# Design review: a minibinder against a WXG100 family type VII secretion target

The target is a WXG100 family type VII secretion target from Streptosporangiaceae.

Target sequence: MAEVDNPKWEYLKNLLDKVHAIQGAMDKKLNKPANAMDSGKVWTSKTATEWKGHLHDRVKAYNGAVGALDDEVSAMLSATPRKCSQEEADRWHQQVNSYNRTSRY

Starting binder, the first reference: SKELAKILDQMLDVVNQMQSVLAQVRALGGVKSVKDQKRLTSLVSQFDKLMYKFEKLYKKYQKAFKRFLKEEAKEAKNN

Every structure and every effect on binding below is computed, taken from how a structure prediction model scores the interface, and none has been measured.

## F68I

The first round changes F68, near the end of the binder's helix 2. In the reference its ring sits among the target's Y11, L12, M76 and W92, a mostly greasy patch with two aromatic residues. Isoleucine keeps the side chain nonpolar but removes the ring.

The modelled interaction gets weaker, and the reference stays as it is. The model does not settle on a trustworthy placement for this variant, so there are no new contacts to compare. A likely reason is that isoleucine offers less surface than phenylalanine and nothing aromatic to set against Y11 and W92.

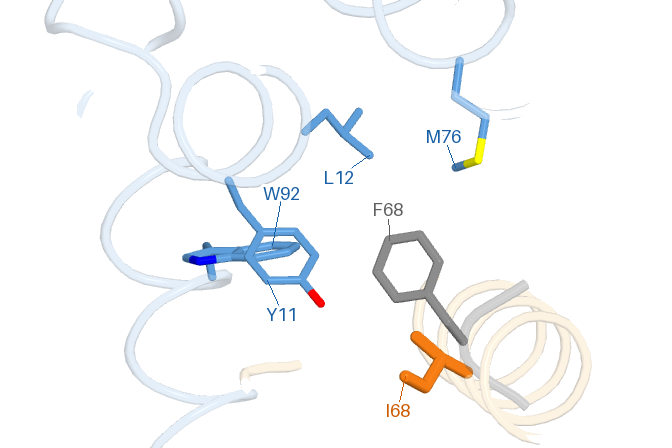
Close-up of F68I with the target's Y11, L12, M76 and W92; the old side chain is gray, the new one orange and the target's residues blue. Here and below, any dashes link polar atoms that lie close in one sampled model; some don't hold up in repeat predictions, and the text doesn't count them.

## L12N

L12 lies in the middle of the binder's helix 1, where it rests against the target's A21 and I22. Asparagine is similar in size but polar, so this change puts an amide where a greasy side chain was.

The modelled interaction is essentially unchanged, and the reference is kept. N12 only grazes A21, I22 and A25 on the target, and at the far end of the binder N79 loses its hydrogen bond to the target's R91. A polar group beside alanine and isoleucine would normally be expected to cost something. That it does not suggests L12 contributes little here, perhaps because its neighbors on the target are small.

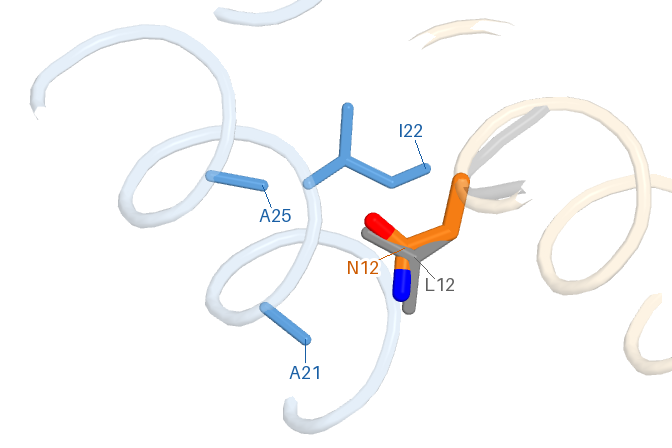
Close-up of L12N with the target's A21, I22 and A25.

## A5V

A5 sits near the start of helix 1 and touches the target's K18. Valine is also nonpolar, but larger and branched.

This time the modelled interaction weakens, and the reference does not change. The variant has no reliable predicted placement, so the contacts cannot say why. The extra bulk of valine may fit poorly at this point, but that is only a guess.

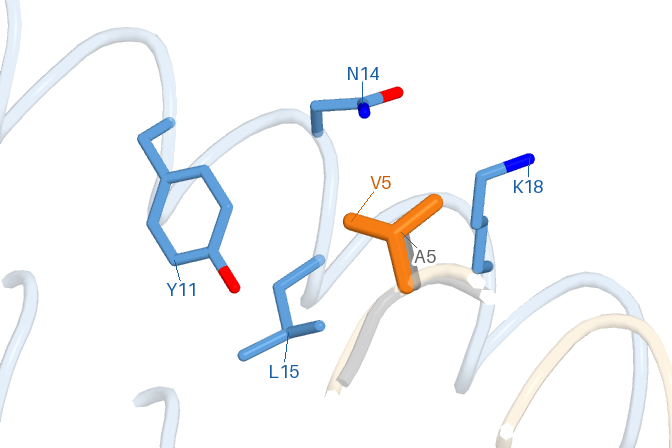
Close-up of A5V with the target's Y11, N14, L15 and K18.

## A64L

A64, in the second half of helix 2, has only a glancing contact with the target's Y99. Leucine gives it a much longer greasy side chain.

No real difference appears in the modelled interaction, so the reference stands. L64 finds no lasting contact with the target. Elsewhere, the binder's F65 picks up the target's V73 while N79 loses its hydrogen bond to R91. The simplest reading is that position 64 lies at the margin of the interface, where added nonpolar surface has little to press against.

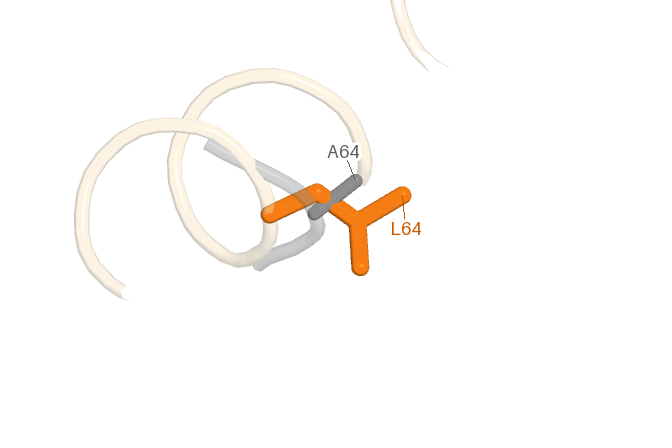
Close-up of A64L, where no target residue is close enough to be drawn.

## Y61K

Y61 is on helix 2, with its ring against the target's L69. Lysine replaces that ring with a flexible chain ending in a positive charge.

The modelled interaction gets weaker, and the reference is retained. Again the model gives no dependable placement, so any new contacts are unknown. The loss is consistent with chemistry: a charged group is a poor partner for leucine, and the aromatic surface is gone.

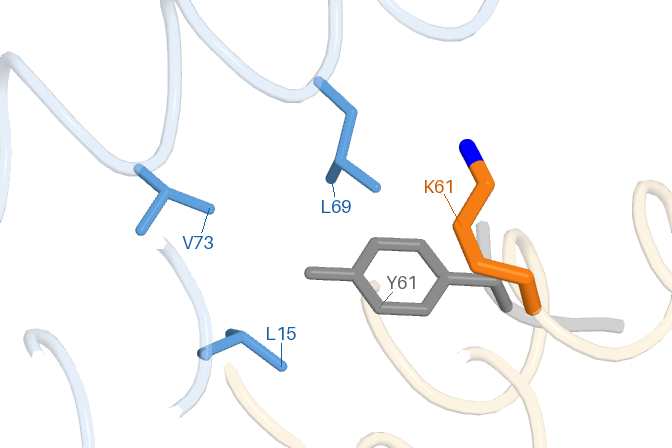
Close-up of Y61K with the target's L15, L69 and V73.

## L69K

L69 of the binder, close to the end of helix 2, leans on the target's M76. This change also brings in a lysine, now in place of a leucine.

The modelled interaction becomes far stronger, and the L69K design is the new reference. K69 keeps its contact with M76 and adds a salt bridge to the target's E72. The binder's F65 also gains V73, while V31 loses W43 and N79 loses its remaining contact with R91. The likely reason is charge: lysine's positive end has an acidic partner here, while its carbon chain can still lie against methionine. Set beside Y61K, this shows that what surrounds a lysine matters more than the lysine itself.

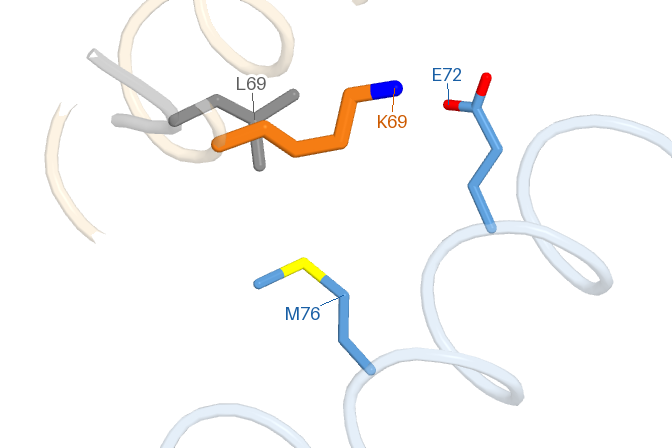
Close-up of L69K with the target's E72 and M76.

## M18I

M18, midway along helix 1, touches the target's L30. Isoleucine is nonpolar too, but shorter and branched.

The modelled interaction gets much weaker, and the reference holds. I18 still reaches L30, and the binder's L22 and V25 even gain contacts with L55 and M37 of the target. Against that, F47 loses its hold on L30. These shifts do not account for so large a drop. Isoleucine's different shape may suit this site badly, but the contacts do not prove it.

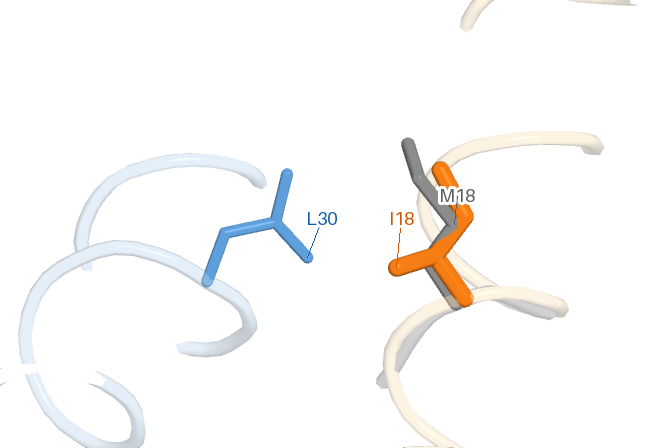
Close-up of M18I with the target's L30.

## V25L

V25, toward the end of helix 1, sits against the target's W43 and W51. Leucine is slightly larger and just as greasy.

The modelled interaction comes out about level, so the reference is not replaced. L25 keeps both tryptophans, while L40 on helix 2 loses the target's A48. Both side chains offer nonpolar surface to the aromatic rings, which probably explains why the swap matters so little.

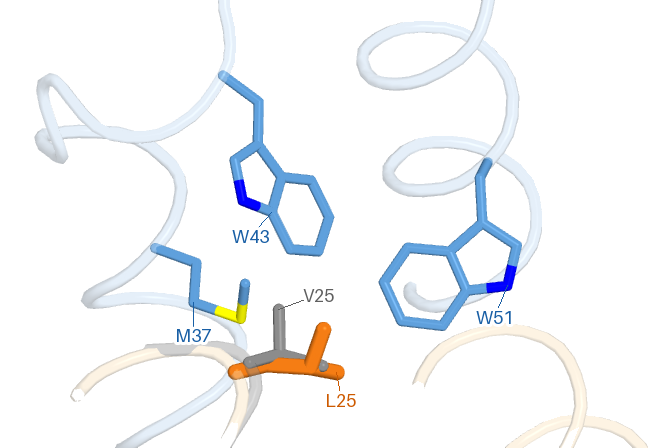
Close-up of V25L with the target's M37, W43 and W51.

## A5P

This round returns to position 5, now in the design that carries K69. A5 still touches the target's K18. Proline is larger than alanine and nonpolar, and it stiffens the backbone.

The modelled interaction gets stronger, and the design with P5 becomes the reference. P5 meets Y11 and L15 on the target as well as K18. More nonpolar surface against Y11 and L15 is a plausible part of the gain. It cannot be the whole story, since valine is also larger than alanine and does worse at this position, though it was tried in the earlier reference.

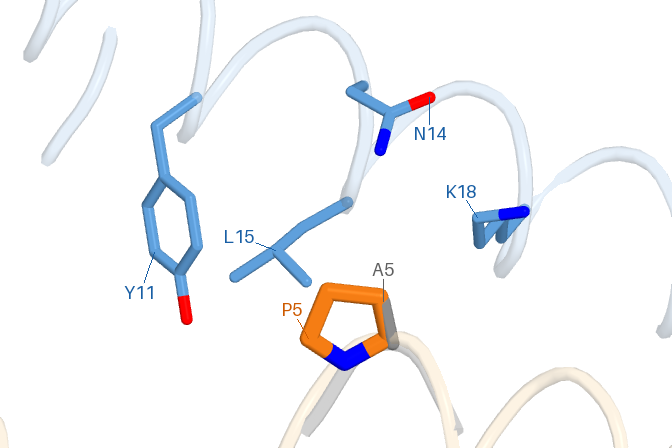
Close-up of A5P with the target's Y11, N14, L15 and K18.

## E72R

The binder's own E72, near the end of helix 2, forms a salt bridge with the target's K8 and also lies against M76. Arginine reverses its charge.

Little happens to the modelled interaction, and the reference remains. R72 merely brushes K8, as expected when two positive charges face each other. Since losing the salt bridge costs nothing clear, that pairing seems to add little to the predicted binding.

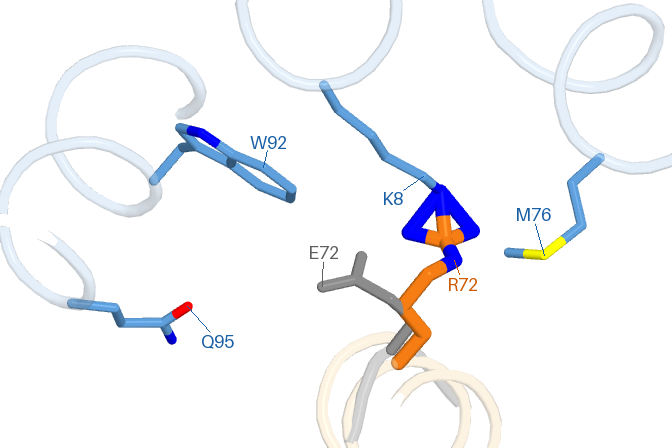
Close-up of E72R with the target's K8, M76, W92 and Q95.

## R26Q

R26, near the end of helix 1, rests on the target's P33 and M37. Glutamine is shorter and carries no charge.

The modelled interaction is roughly equal to before, so the reference carries on. Q26 keeps M37 and makes a hydrogen bond to the backbone of P33, while F47 loses L30. Arginine's charge has no acidic partner among these contacts, which may be why removing it makes no clear difference.

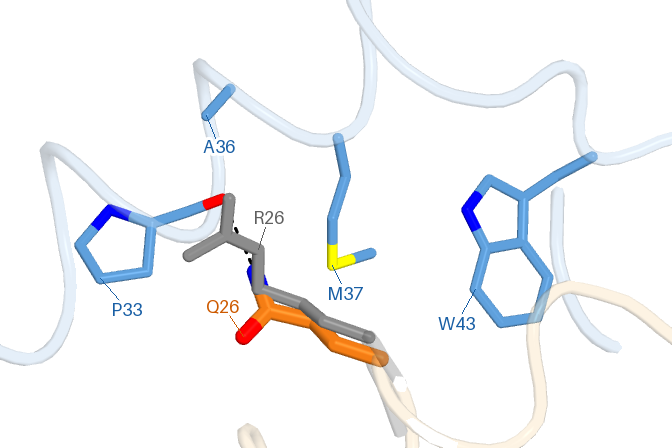
Close-up of R26Q with the target's P33, A36, M37 and W43.

## R26W + F47W

Here two positions change together. R26 touches the target's P33 and M37, and F47, on helix 2, sits among L30, W51 and L55. Both become tryptophan, the largest side chain.

Taken together, the changes leave the modelled interaction about where it was, and the reference is unchanged. W26 trades P33 for A36 and keeps M37, W47 holds the same neighbors as F47, and the backbone of V31 gains a hydrogen bond to T44. Extra aromatic bulk seems to be accommodated without being rewarded, although one change could be hiding the effect of the other.

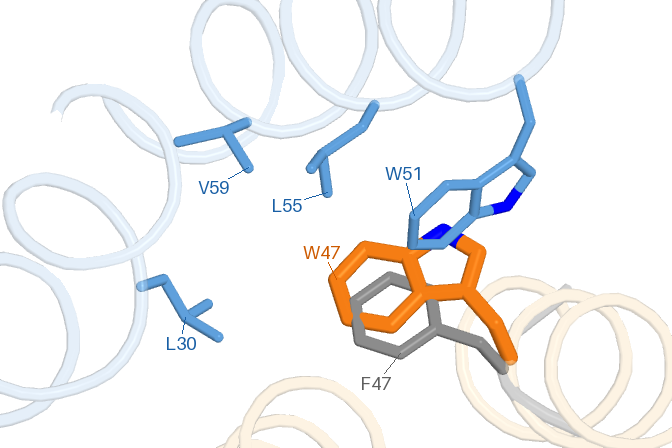
Close-up of F47W with the target's L30, W51, L55 and V59.

## G30M + F54V

G30, in the loop between the helices, skims the target's K41, V42 and W43. F54, on helix 2, rests on Y62 and V66. The loop residue gains a long side chain, while the helix residue loses its ring.

The modelled interaction gets far weaker, and the reference stays in place. M30 only skims V42 and T44, and V54 keeps Y62 but gives up V66. Other contacts move too: S1 gains Y11 and V15 gains Y62, while L12 loses A21, R26 loses P33 and F47 loses L30. Valine's smaller surface could contribute, but the pair was never separated, so neither change can be blamed alone.

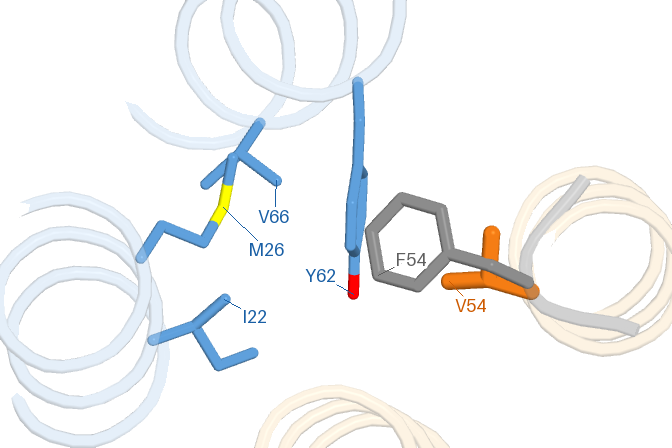
Close-up of F54V with the target's I22, M26, Y62 and V66.

## P5E + F65W

P5 lies against the target's Y11, L15 and K18, and F65, late in helix 2, against E72, V73 and M76. The first becomes a negatively charged glutamate, the second a larger aromatic.

The modelled interaction shows no clear change, so the reference is kept. E5 retains its neighbors and adds a hydrogen bond to N14, and W65 extends to L12. Elsewhere L28 gains W43, M51 gains H54 and F54 gains M26. More contacts do not bring a stronger prediction here. Glutamate's charge at least suits nearby K18, which may help it to be tolerated.

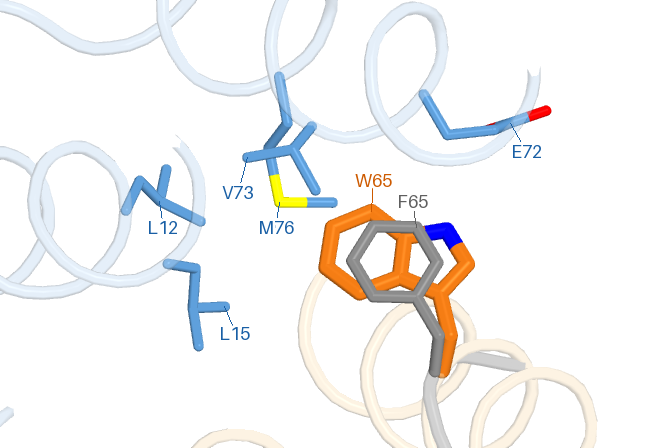
Close-up of F65W with the target's L12, L15, E72, V73 and M76.

## P5K

Position 5 changes alone this time, from the proline that touches Y11, L15 and K18 to a positively charged lysine.

The modelled interaction weakens, and P5 stays in the reference. K5 gains N14, including a hydrogen bond, but loses L15. Farther away, E55 on helix 2 loses its contacts with the target's R58 and Y62. Placing a positive charge beside K18 is the likeliest problem.

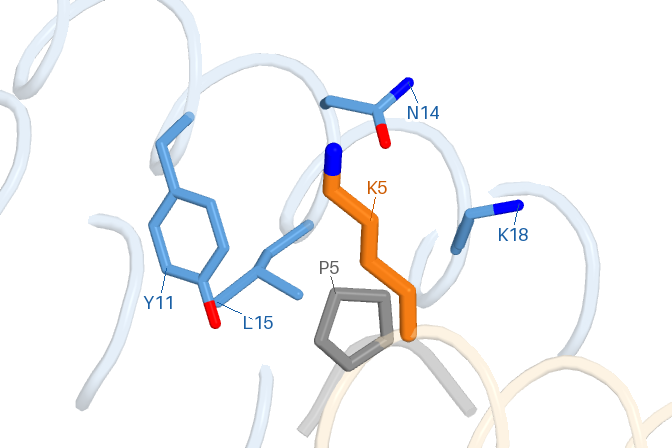
Close-up of P5K with the target's Y11, N14, L15 and K18.

## Y58F

Y58, on helix 2, has its ring against the target's A65 and L69. Phenylalanine keeps the ring and drops only the hydroxyl.

The modelled interaction barely moves, and the reference is not updated. F58 holds both neighbors, although E55 again loses R58 and Y62. The ring, rather than the hydroxyl, probably does most of the work. The result also suggests that losing the E55 contacts is not enough, by itself, to explain the weaker prediction for P5K.

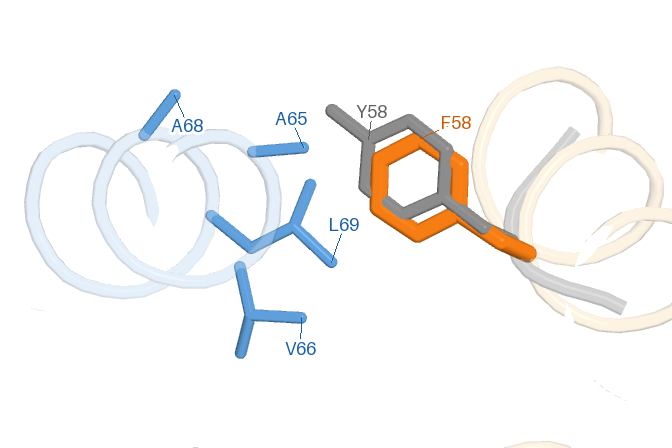
Close-up of Y58F with the target's A65, V66, A68 and L69.

## D9E

D9, early in helix 1, forms a salt bridge with the target's K18. Glutamate has the same charge on a slightly longer side chain.

The modelled interaction is much the same, leaving the reference as it was. E9 keeps the salt bridge and the contact with K18. Like charge and like contacts give a like result.

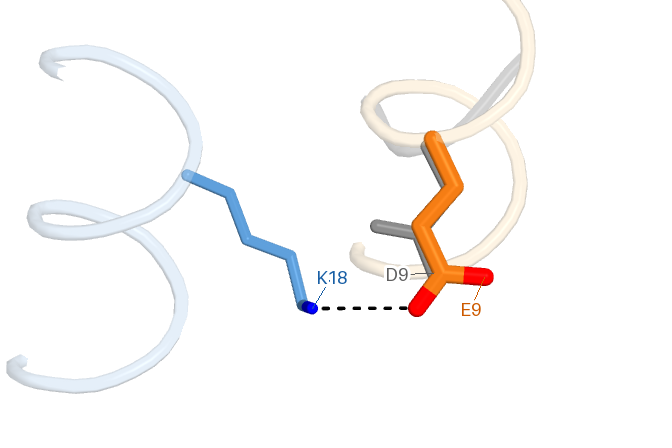
Close-up of D9E with the target's K18.

## Q19G + Q62R

Q19, in helix 1, touches the target's K29, and Q62, in helix 2, passes close to L69 and E72. The first loses its side chain entirely, while the second becomes a positively charged arginine.

The modelled interaction gets stronger, and this pair joins the reference. G19 just grazes K29 and L30, and R62 makes no lasting contact. Elsewhere S1 gains Y11 and M18 gains Y62, while V15 loses L30. The direct contacts do not explain the gain, and nothing shows which of the two changes is responsible.

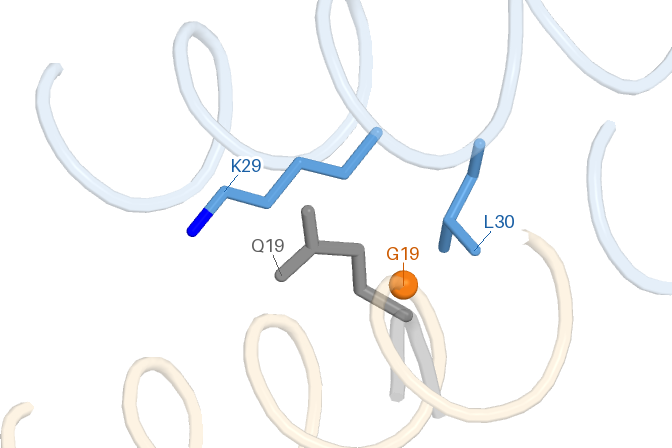
Close-up of Q19G with the target's K29 and L30.

## The final design

The last reference is the best design overall. It carries A5P, Q19G, Q62R and L69K, and its modelled interaction is far stronger than that of the starting binder.

Final binder: SKELPKILDQMLDVVNQMGSVLAQVRALGGVKSVKDQKRLTSLVSQFDKLMYKFEKLYKKYRKAFKRFKKEEAKEAKNN

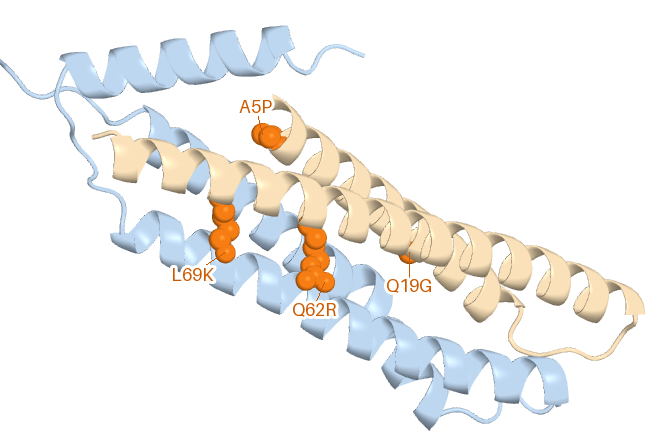
The whole final complex, with the target pale blue, the binder pale orange and the side chains that differ from the start shown as orange spheres.

## What this target wants from a binder

The predictions favor two helices that present a mostly greasy face with charges at chosen points. On helix 1, that face runs through L4, L8, L12, V15, M18, L22 and V25. On helix 2, it runs through V44, F47, M51, F54, Y58, Y61, F65 and F68. Several of these were never varied, so their importance is inferred from contacts alone.

Position 68 favors phenylalanine over isoleucine, and position 61 favors tyrosine over lysine. At 58 an aromatic ring is retained in both versions tried, with or without the hydroxyl. Position 18 strongly favors methionine over isoleucine. Position 25 accepts valine or leucine, and position 12 even accepts asparagine, so not every greasy contact is equally valuable.

Charge depends on its neighbors. Lysine at 69 gives the largest single gain, plausibly because of the target's E72, although that salt bridge does not appear in the final model, where K69 still touches M76. Near the target's K18, an acid at 9 is suitable in either length. Position 5 favors proline over alanine, while lysine and valine weaken the prediction there; glutamate is tolerated, but was seen only alongside W65. The binder's E72 can become arginine without clear cost, so not every salt bridge needs protecting.

The predictions advise against a positive charge beside K18 or facing L69, and against trimming the aromatic at 68. Keeping G30 and F54 is the cautious choice, since changing them together is very costly. Glycine at 19 and arginine at 62 are best carried as a pair until each is tested alone. Larger side chains at 26, 47, 64 and 65 bring no clear benefit in the combinations tried, so filling space is not a goal in itself.